Side-chain recognition between an antibody Fv and a PepSY domain-containing protein

The target, a PepSY domain-containing protein: MLSRSLWYAPALALLALVALAAYRAGMQAAELTETEAIEAAATLYVETGPEGAEISDCTGRPAEAPVWIEVTCAREDLAHVYEMDRLGRILHARVRRGPQT

The starting antibody Fv: VH: DVQLVESGGGLVQPGGSLRLSCTVSGISISDYVMTWVRQAPGKGLEYIGYIAPLGFTGYADSVKGRFTISKDTSKNTVYLQMNSLRAEDTAVYYCARLTQNPESPGLWGQGTLVTVSS VL: DIQMTQSPSTLSASVGDRVTITCQSSQNDDDYVSVSWYQQKPGKAPKLLIYWNTNLQSGVPSRFSGSGSGTEFTLTISSLQPDDFATYYCAGFTPYPLVTFGQGTKLEIK

Predicted complex (target, then binder):
Amino acid sequence: MLSRSLWYAPALALLALVALAAYRAGMQAAELTETEAIEAAATLYVETGPEGAEISDCTGRPAEAPVWIEVTCAREDLAHVYEMDRLGRILHARVRRGPQT
Amino acid sequence: DVQLVESGGGLVQPGGSLRLSCTVSGISISDYVMTWVRQAPGKGLEYIGYIAPLGFTGYADSVKGRFTISKDTSKNTVYLQMNSLRAEDTAVYYCARLTQNPESPGLWGQGTLVTVSS
Amino acid sequence: DIQMTQSPSTLSASVGDRVTITCQSSQNDDDYVSVSWYQQKPGKAPKLLIYWNTNLQSGVPSRFSGSGSGTEFTLTISSLQPDDFATYYCAGFTPYPLVTFGQGTKLEIK
Repeated sequence: MLSRSLWYAPALALLALVALAAYRAGMQAAELTETEAIEAAATLYVETGPEGAEISDCTGRPAEAPVWIEVTCAREDLAHVYEMDRLGRILHARVRRGPQT
Repeated sequence: DVQLVESGGGLVQPGGSLRLSCTVSGISISDYVMTWVRQAPGKGLEYIGYIAPLGFTGYADSVKGRFTISKDTSKNTVYLQMNSLRAEDTAVYYCARLTQNPESPGLWGQGTLVTVSS
Repeated sequence: DIQMTQSPSTLSASVGDRVTITCQSSQNDDDYVSVSWYQQKPGKAPKLLIYWNTNLQSGVPSRFSGSGSGTEFTLTISSLQPDDFATYYCAGFTPYPLVTFGQGTKLEIK
């Protein structure tokens, strides 16, 4: 008939689901605030940006899905533009030259 | 003085996994972008990826999906988790501060050797 | 990811020579790359020479200089010394994924 291993299957399945849920919760970072997104992009910018690059060079504006926020870090004639989602992933990044608006 | 010390290298079979550590002293990794770079024997430098102060990561195309960078700020340590290892992953692995900012410390660790061989 | 193409791959020179190593990025229109230059000797980690295209790192001899902008960058050693025989790498910095290295230039004694 049914083995003893099948008797424990519901408990093992529940334990696996709880472990998976905890794993998924740990993998999903809390969604960013706009300030956190700007700071995340700014930390990359100051490592790569022009001499004198500062976090205060960066501003954010809303964007349309799949991009949540566009962070622009500008100094003089150079701007880094980061397109980010709500999880802080950089979907696209580019550099723009010329007078910044 | 700022120092970066890699550890955890060794011999591993193809398909295996290995975690490297980079213990940092002299600065707090919670304030800086940290990076991993590798160099296969007799070959050039290859950038792997970064971890930023808020814990966000980015990767070169060559290693996406197999390698994960993480950190433990309480131990001031950065990690490189390498999965599904292949022979071409054999290299010296460096942690580094790669920066164009003169006000930010830039330096390299001494490296740790990973050998992937059956 | 951008590519950084370094030339020459190998360079033979004598003490006292002026040498130039070139690095070219794959982007040339709407993108900008800033470049660092590294020196590496066998069995050692790379050492930073030049950052942000032209700035000499503290403690690096003044015979090293960097130049260039846009897509073409150069490292120049004005008068080669015995200690300068090594492999040299350019590193291009972009907003994401941050860094790409050139393939390297081995500077050998003639």

The site combines a target helix, running from Glu36 to Thr48, with strands bearing His80, Met84 and Ala93 and a loop containing Gly88 and Ile90. Initially the heavy chain lies mainly along the helix, while the light chain covers its end and the strands. Residues are numbered sequentially along each chain. All structures and binding outcomes here are computed, and none has been measured. Each variant is compared with the parent sequence, the best design up to that point.

Heavy-chain Pro53 to Asp, with light-chain Leu98 to Phe, makes predicted binding much weaker. Asp53 still meets target Thr43, but Phe98 trades the leucine's contact with target Thr48 for Ile90 and Ala93. A charge at the helix surface or an oversized ring could be responsible.

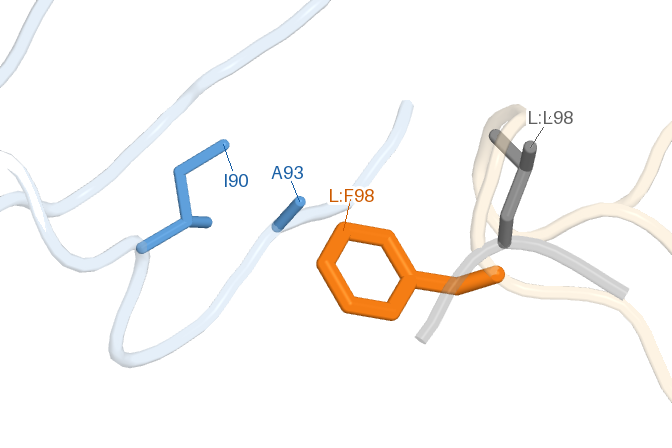
Light-chain Leu98 to Phe near target Ile90 and Ala93, with the old side chain gray, the new one orange and target residues blue. Only one of the repeated predictions is pictured each time, with dashes for its possible hydrogen bonds; the text follows the consensus of the predictions, so the two can differ.

Carrying heavy-chain Arg97 to Phe and light-chain Ser34 to Thr, the Fv is expected to be a far weaker binder than the parent sequence. The arginine forms a salt bridge with target Glu47, whereas phenylalanine finds no lasting partner. Light-chain residue 34 only grazes target Thr48 in either form, so the lost charge pair is the likelier cause.

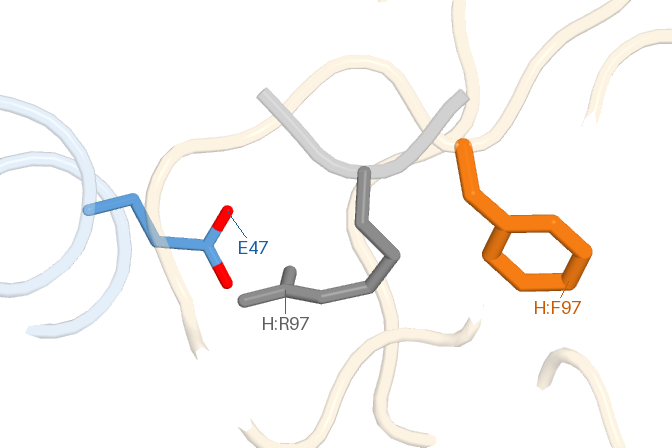
Heavy-chain Arg97 to Phe beside target Glu47.

For heavy-chain Tyr50 to Pro together with heavy-chain Leu98 to Ile, the predicted verdict is an impaired binder. Proline keeps the contact with target Leu44, and Ile98 comes just within reach of target Glu47. Contacts elsewhere are both gained and lost, giving no clear explanation, although proline may strain the local backbone.

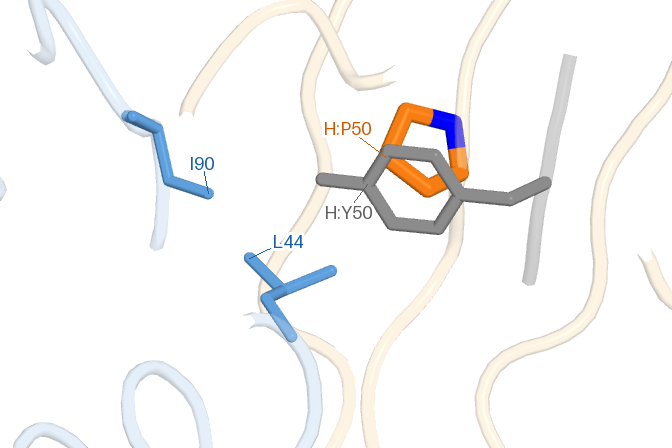
Heavy-chain Tyr50 to Pro with target Leu44 and Ile90.

Heavy-chain Asn101 to Val, combined with light-chain Tyr32 to Trp, weakens modelled binding. Valine cannot replace the asparagine's hydrogen bond to the backbone of target Val46. Trp32 gives up the tyrosine's packing against target Leu78, Val95 and Arg97 for a backbone hydrogen bond to that arginine. Either exchange could be costly.

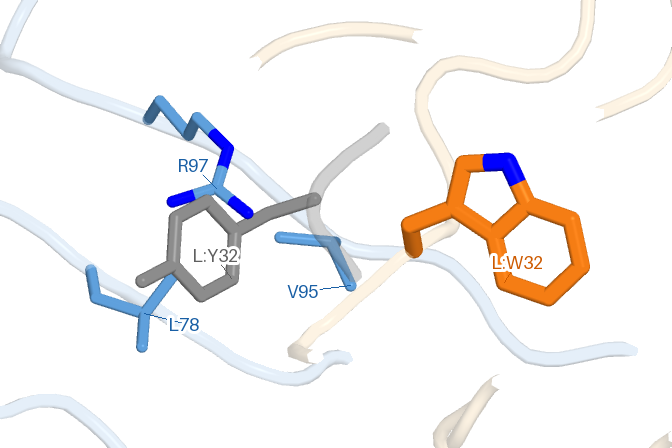
Light-chain Tyr32 to Trp with target Leu78, Val95 and Arg97.

With heavy-chain Phe56 to Leu and light-chain Phe93 to Leu, the Fv is expected to bind much more weakly. Leu56 retains target Ala40 and Gly88 but no longer reaches Leu32, and Leu93 loses steady contact with target Thr48. Both remain hydrophobic, suggesting that the reach or flat face of a ring matters in at least one place.

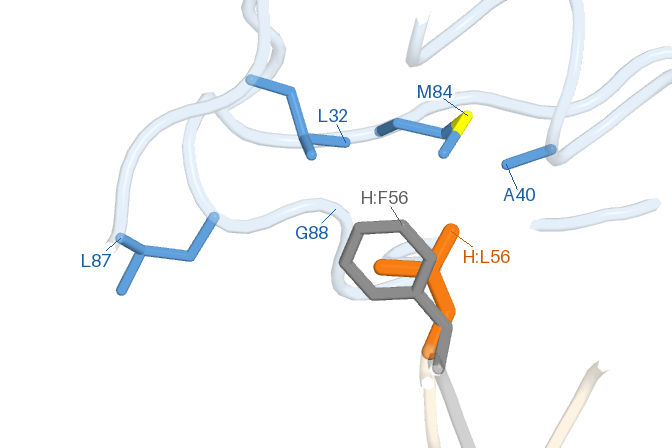
Heavy-chain Phe56 to Leu among target Leu32, Ala40, Met84 and Gly88.

The heavy-chain Leu54 to Gly variant is predicted to be an improved binder. The leucine rests against target Glu36, while glycine merely brushes Leu32, and the pose shifts. Heavy-chain Val33 gains target Leu44, Tyr50 gains Ile90, and Phe56 gains Glu36. Some contacts go, including the hydrogen bond from heavy-chain Thr99 to the target Glu47 side chain. Removing bulk, or adding glycine's backbone freedom, plausibly lets CDR-H2 settle more closely. This variant becomes the parent sequence.

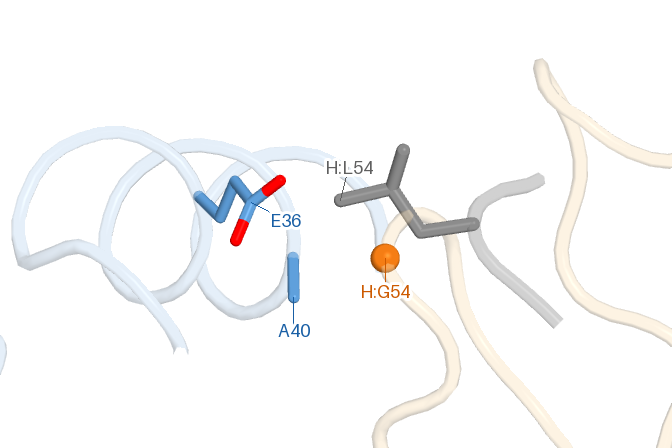
Heavy-chain Leu54 to Gly near target Glu36 and Ala40.

Light-chain Phe93 to Met and Pro95 to Thr together make computed binding far weaker. In the parent sequence, Phe93 covers target Thr48 and Pro95 lies against target His80, Ala93, Arg94 and Val95. The variant has no reliably modelled pose, so its contacts cannot be read, and neither CDR-L3 mutation can be singled out.

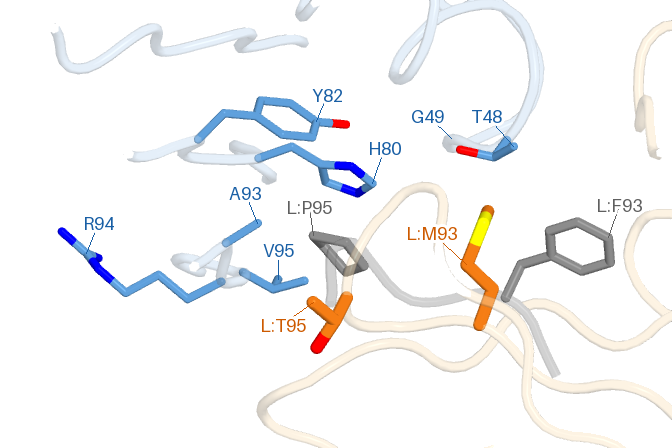
Light-chain Pro95 to Thr and Phe93 to Met with target Thr48, His80, Ala93 and Val95.

Carrying heavy-chain Tyr50 to Asn, the Fv is predicted to bind about as well as the parent sequence, which is retained. Asparagine scarcely reaches target Leu44 and Ile90, both contacted by the tyrosine, but heavy-chain Ala52 picks up Leu44. The ring appears dispensable, so its removal is unlikely to explain the earlier proline variant.

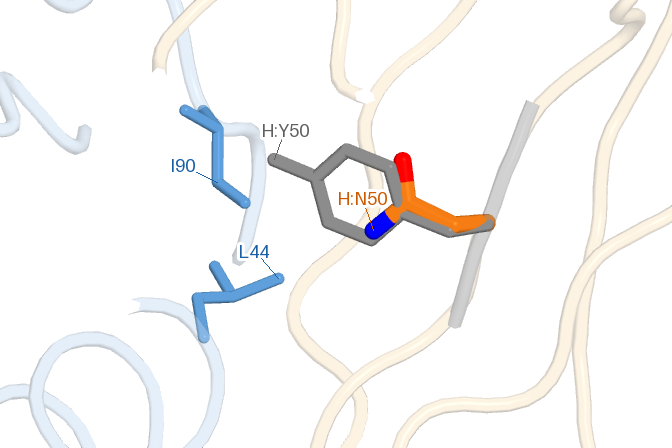
Heavy-chain Tyr50 to Asn beside target Leu44 and Ile90.

For light-chain Pro95 to Glu, the prediction is a severely impaired binder. No dependable pose emerges. Proline offers the target strands around His80 and Val95 a compact nonpolar ring and also constrains its own loop; a flexible, charged glutamate presumably does neither job.

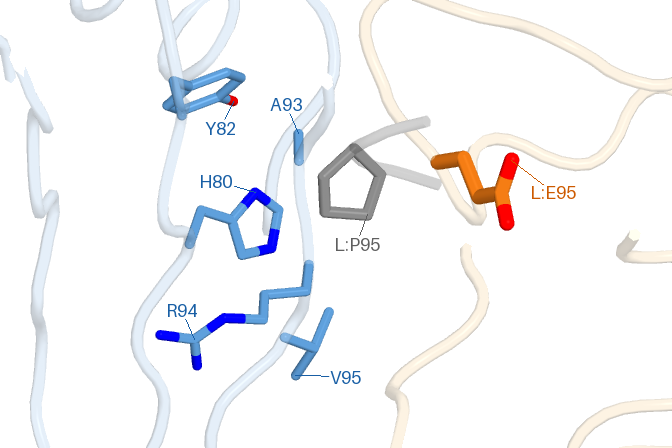
Light-chain Pro95 to Glu with target His80, Tyr82, Ala93, Arg94 and Val95.

Light-chain Pro95 to Ser makes predicted binding much weaker. Again the proline's strand contacts give way to an uncertain pose. Serine is small and neutral, so excess size or charge cannot be the common explanation. The threonine, glutamate and serine variants together point to a need for proline's rigidity or nonpolar surface.

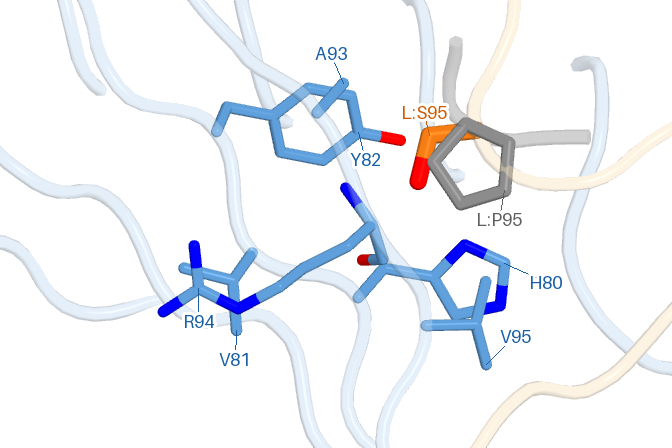
Light-chain Pro95 to Ser with target His80, Tyr82, Ala93 and Val95.

Bearing heavy-chain Phe56 to Leu and Thr99 to His, the Fv is modelled as a far weaker binder. In the parent sequence, Phe56 fills a largely nonpolar hollow lined by target Leu32, Glu36, Ala37, Ala40, Trp68, Met84, Gly88 and Ile90. Leucine loses Leu32, Glu36, Ala37 and Trp68. Meanwhile the hydrogen bonds from heavy-chain Thr99 and Gln100 to the target Glu47 backbone disappear. With both regions disturbed, the cost cannot be apportioned.

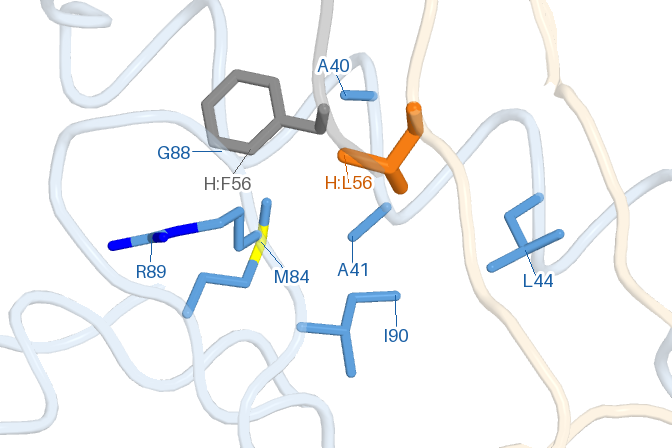
Heavy-chain Phe56 to Leu among target Ala40, Leu44, Met84, Gly88 and Ile90.

The light-chain Tyr96 to Asp variant is modelled as a roughly equivalent binder, and the parent sequence stands. Tyrosine touches target His92 and Ala93, aspartate only Ala93. Tolerance of so different a side chain suggests that this ring contributes little, unlike the adjacent proline.

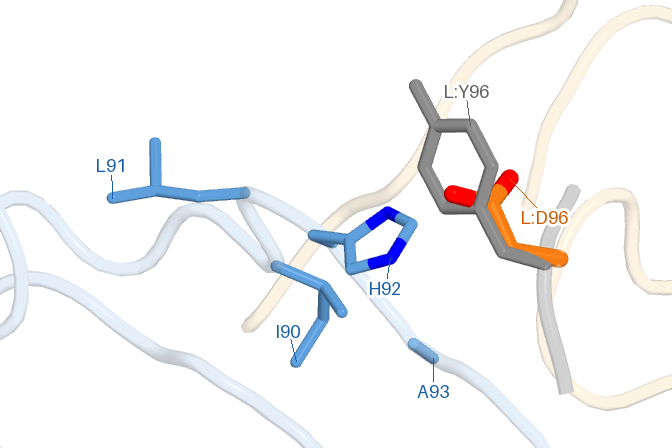
Light-chain Tyr96 to Asp beside target Ile90, Leu91, His92 and Ala93.

Heavy-chain Gly55 to Arg, paired with heavy-chain Phe56 to Leu, greatly weakens predicted binding. Where glycine only skims target Gly88, arginine reaches out to hydrogen-bond with the backbone of target Ala29, Ala30 and Glu31. However, Leu56 again fills the hollow incompletely, and heavy-chain Thr57 loses its backbone hydrogen bonds to target Gly88 and Ile90. Every Leu56 variant fares badly, which implicates the missing ring, although that mutation never appears alone.

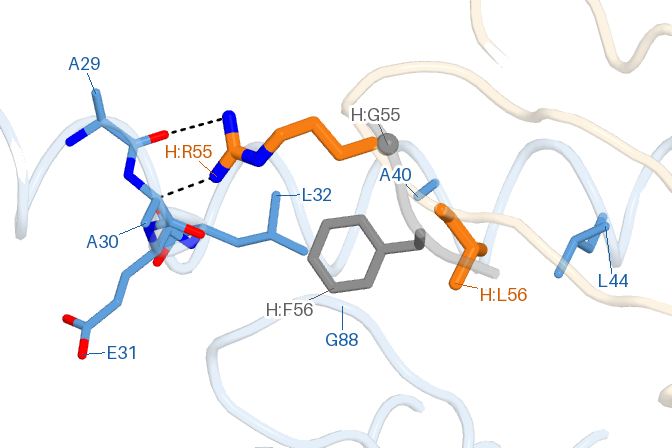
Heavy-chain Gly55 to Arg and Phe56 to Leu with target Ala29, Ala30, Glu31, Ala40 and Gly88.

Carrying heavy-chain Thr57 to Gln and light-chain Tyr96 to Ser, the Fv is predicted to bind more weakly. Gln57 preserves the backbone pairing with target Gly88 and Ile90, while Ser96 keeps target Ala93 and loses His92. Because aspartate makes the same trade at light-chain position 96 without evident cost, suspicion falls on the glutamine, but the contacts do not settle the matter.

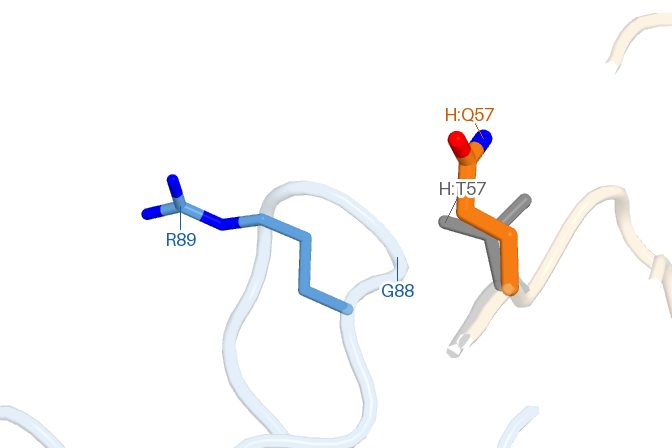
Heavy-chain Thr57 to Gln beside target Gly88 and Arg89.

For light-chain Asp30 to Gln with Asp31 to Trp, the computed verdict is a greatly impaired binder. The aspartates make little contact, Asp31 just approaching target Arg97. Gln30 skims target Val95 and Arg97 and Trp31 lies against Ala93 and Arg94, yet heavy-chain Phe56 loses target Trp68 and Met84. The added bulk may unseat the heavy chain, or the acids may supply useful attraction to the nearby target arginines.

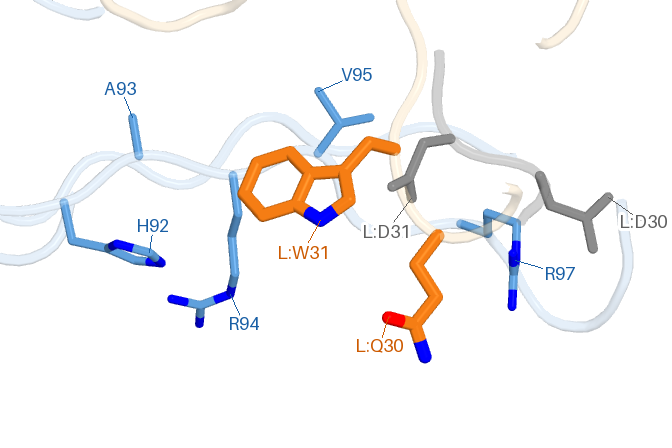
Light-chain Asp30 to Gln and Asp31 to Trp with target Ala93, Arg94, Val95 and Arg97.

Heavy-chain Thr57 to Ile makes modelled binding much weaker. The backbone hydrogen bonds to target Gly88 and Ile90 vanish, and neighboring heavy-chain Phe56 loses target Glu36 and Trp68. Isoleucine branches as threonine does but is larger and lacks the hydroxyl. Taken with the glutamine variant, this suggests that a small polar side chain best supports the loop, even though the bonds themselves run between backbones.

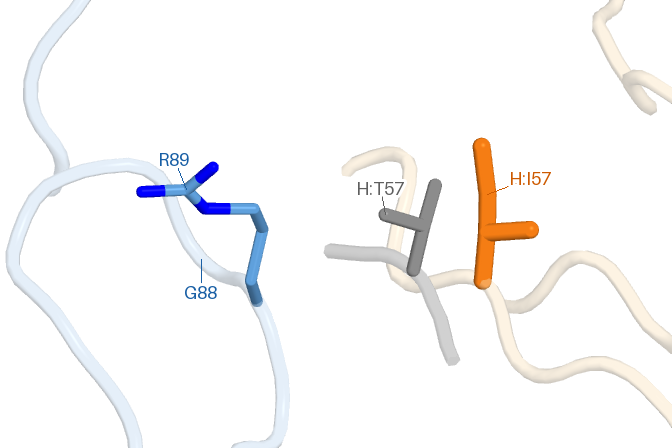
Heavy-chain Thr57 to Ile beside target Gly88 and Arg89.

With light-chain Tyr32 to Asp, the Fv is expected to be a far weaker binder than the parent sequence. Tyrosine spans target Gly49, Pro50, Leu78, His80 and Val95. Aspartate contacts only Val95 and Arg97, adding a backbone hydrogen bond to the valine. That bond may poorly repay the lost packing and the cost of bringing a charge against the target.

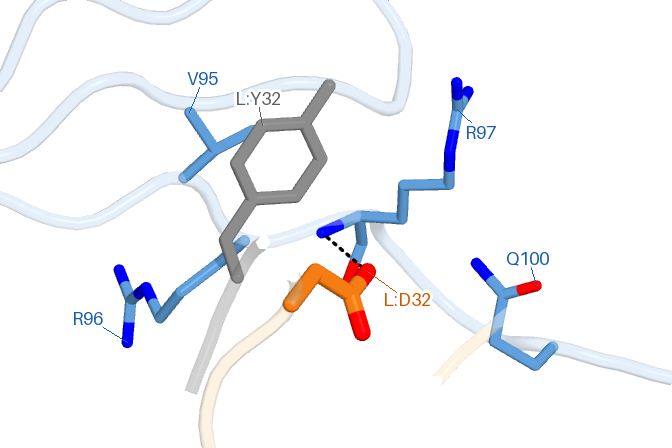
Light-chain Tyr32 to Asp with target Val95, Arg96 and Arg97.

The variant combining heavy-chain Tyr32 to Arg and light-chain Tyr32 to Pro is predicted to be an improved binder, and both mutations are kept. Heavy-chain Arg32 makes only glancing contact with target Thr43 and Glu47, much as the tyrosine does with Glu47. Light-chain Pro32 has no persistent target contact, so lost tyrosine packing alone is unlikely to explain the aspartate result. These contacts do not account for the gain. Arginine may add attraction to the glutamate, or proline may favorably shape CDR-L1, but neither is tested separately.

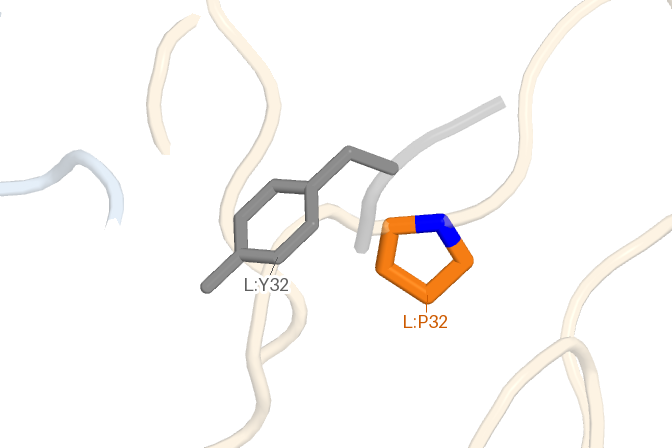
Light-chain Tyr32 to Pro, with no target residue near enough to be drawn.

This last variant is the best design overall. It carries heavy-chain Tyr32 to Arg, heavy-chain Leu54 to Gly and light-chain Tyr32 to Pro, has a confidently modelled interface, and is predicted to bind more strongly than the starting Fv.

The final sequence: VH: DVQLVESGGGLVQPGGSLRLSCTVSGISISDRVMTWVRQAPGKGLEYIGYIAPGGFTGYADSVKGRFTISKDTSKNTVYLQMNSLRAEDTAVYYCARLTQNPESPGLWGQGTLVTVSS VL: DIQMTQSPSTLSASVGDRVTITCQSSQNDDDPVSVSWYQQKPGKAPKLLIYWNTNLQSGVPSRFSGSGSGTEFTLTISSLQPDDFATYYCAGFTPYPLVTFGQGTKLEIK

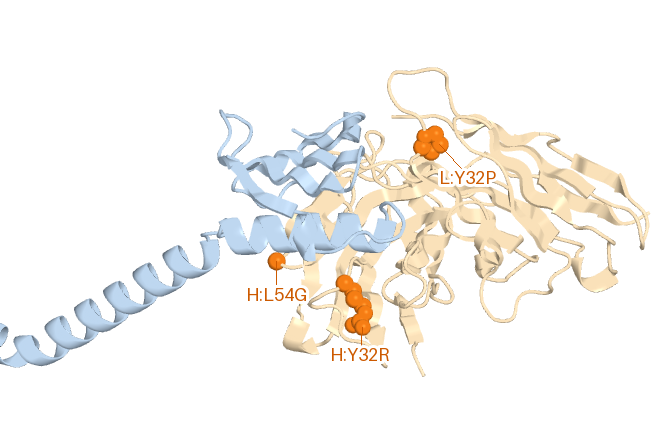
The final complex, with the target pale blue, the binder pale orange and side chains that differ from the start as orange spheres.

Against this target, the predictions favor an aromatic heavy-chain Phe56 in the hollow around target Ala40, Trp68 and Met84, with glycine at heavy-chain position 54 and a small polar Thr57 pairing with the target Gly88 and Ile90 backbone. At target Glu47 they favor a positive partner, heavy-chain Arg97, and backbone hydrogen bonds from heavy-chain Thr99 and Gln100. On the light chain they favor Pro95 against the strands and, on the evidence of paired mutations only, nonpolar Phe93 and Leu98 over target Thr48. Heavy-chain Arg32 and light-chain Pro32 are supported as a pair, while heavy-chain position 50 tolerates asparagine and light-chain position 96 tolerates aspartate.

The predictions disfavor replacing light-chain Pro95, enlarging heavy-chain Thr57 or placing aspartate at light-chain position 32. Less directly, they discourage shrinking heavy-chain Phe56, removing the salt bridge to target Glu47, or exchanging the acids of CDR-L1 for bulkier residues. New contacts at the rim appear to be worth little when they disturb the seating of CDR-H2.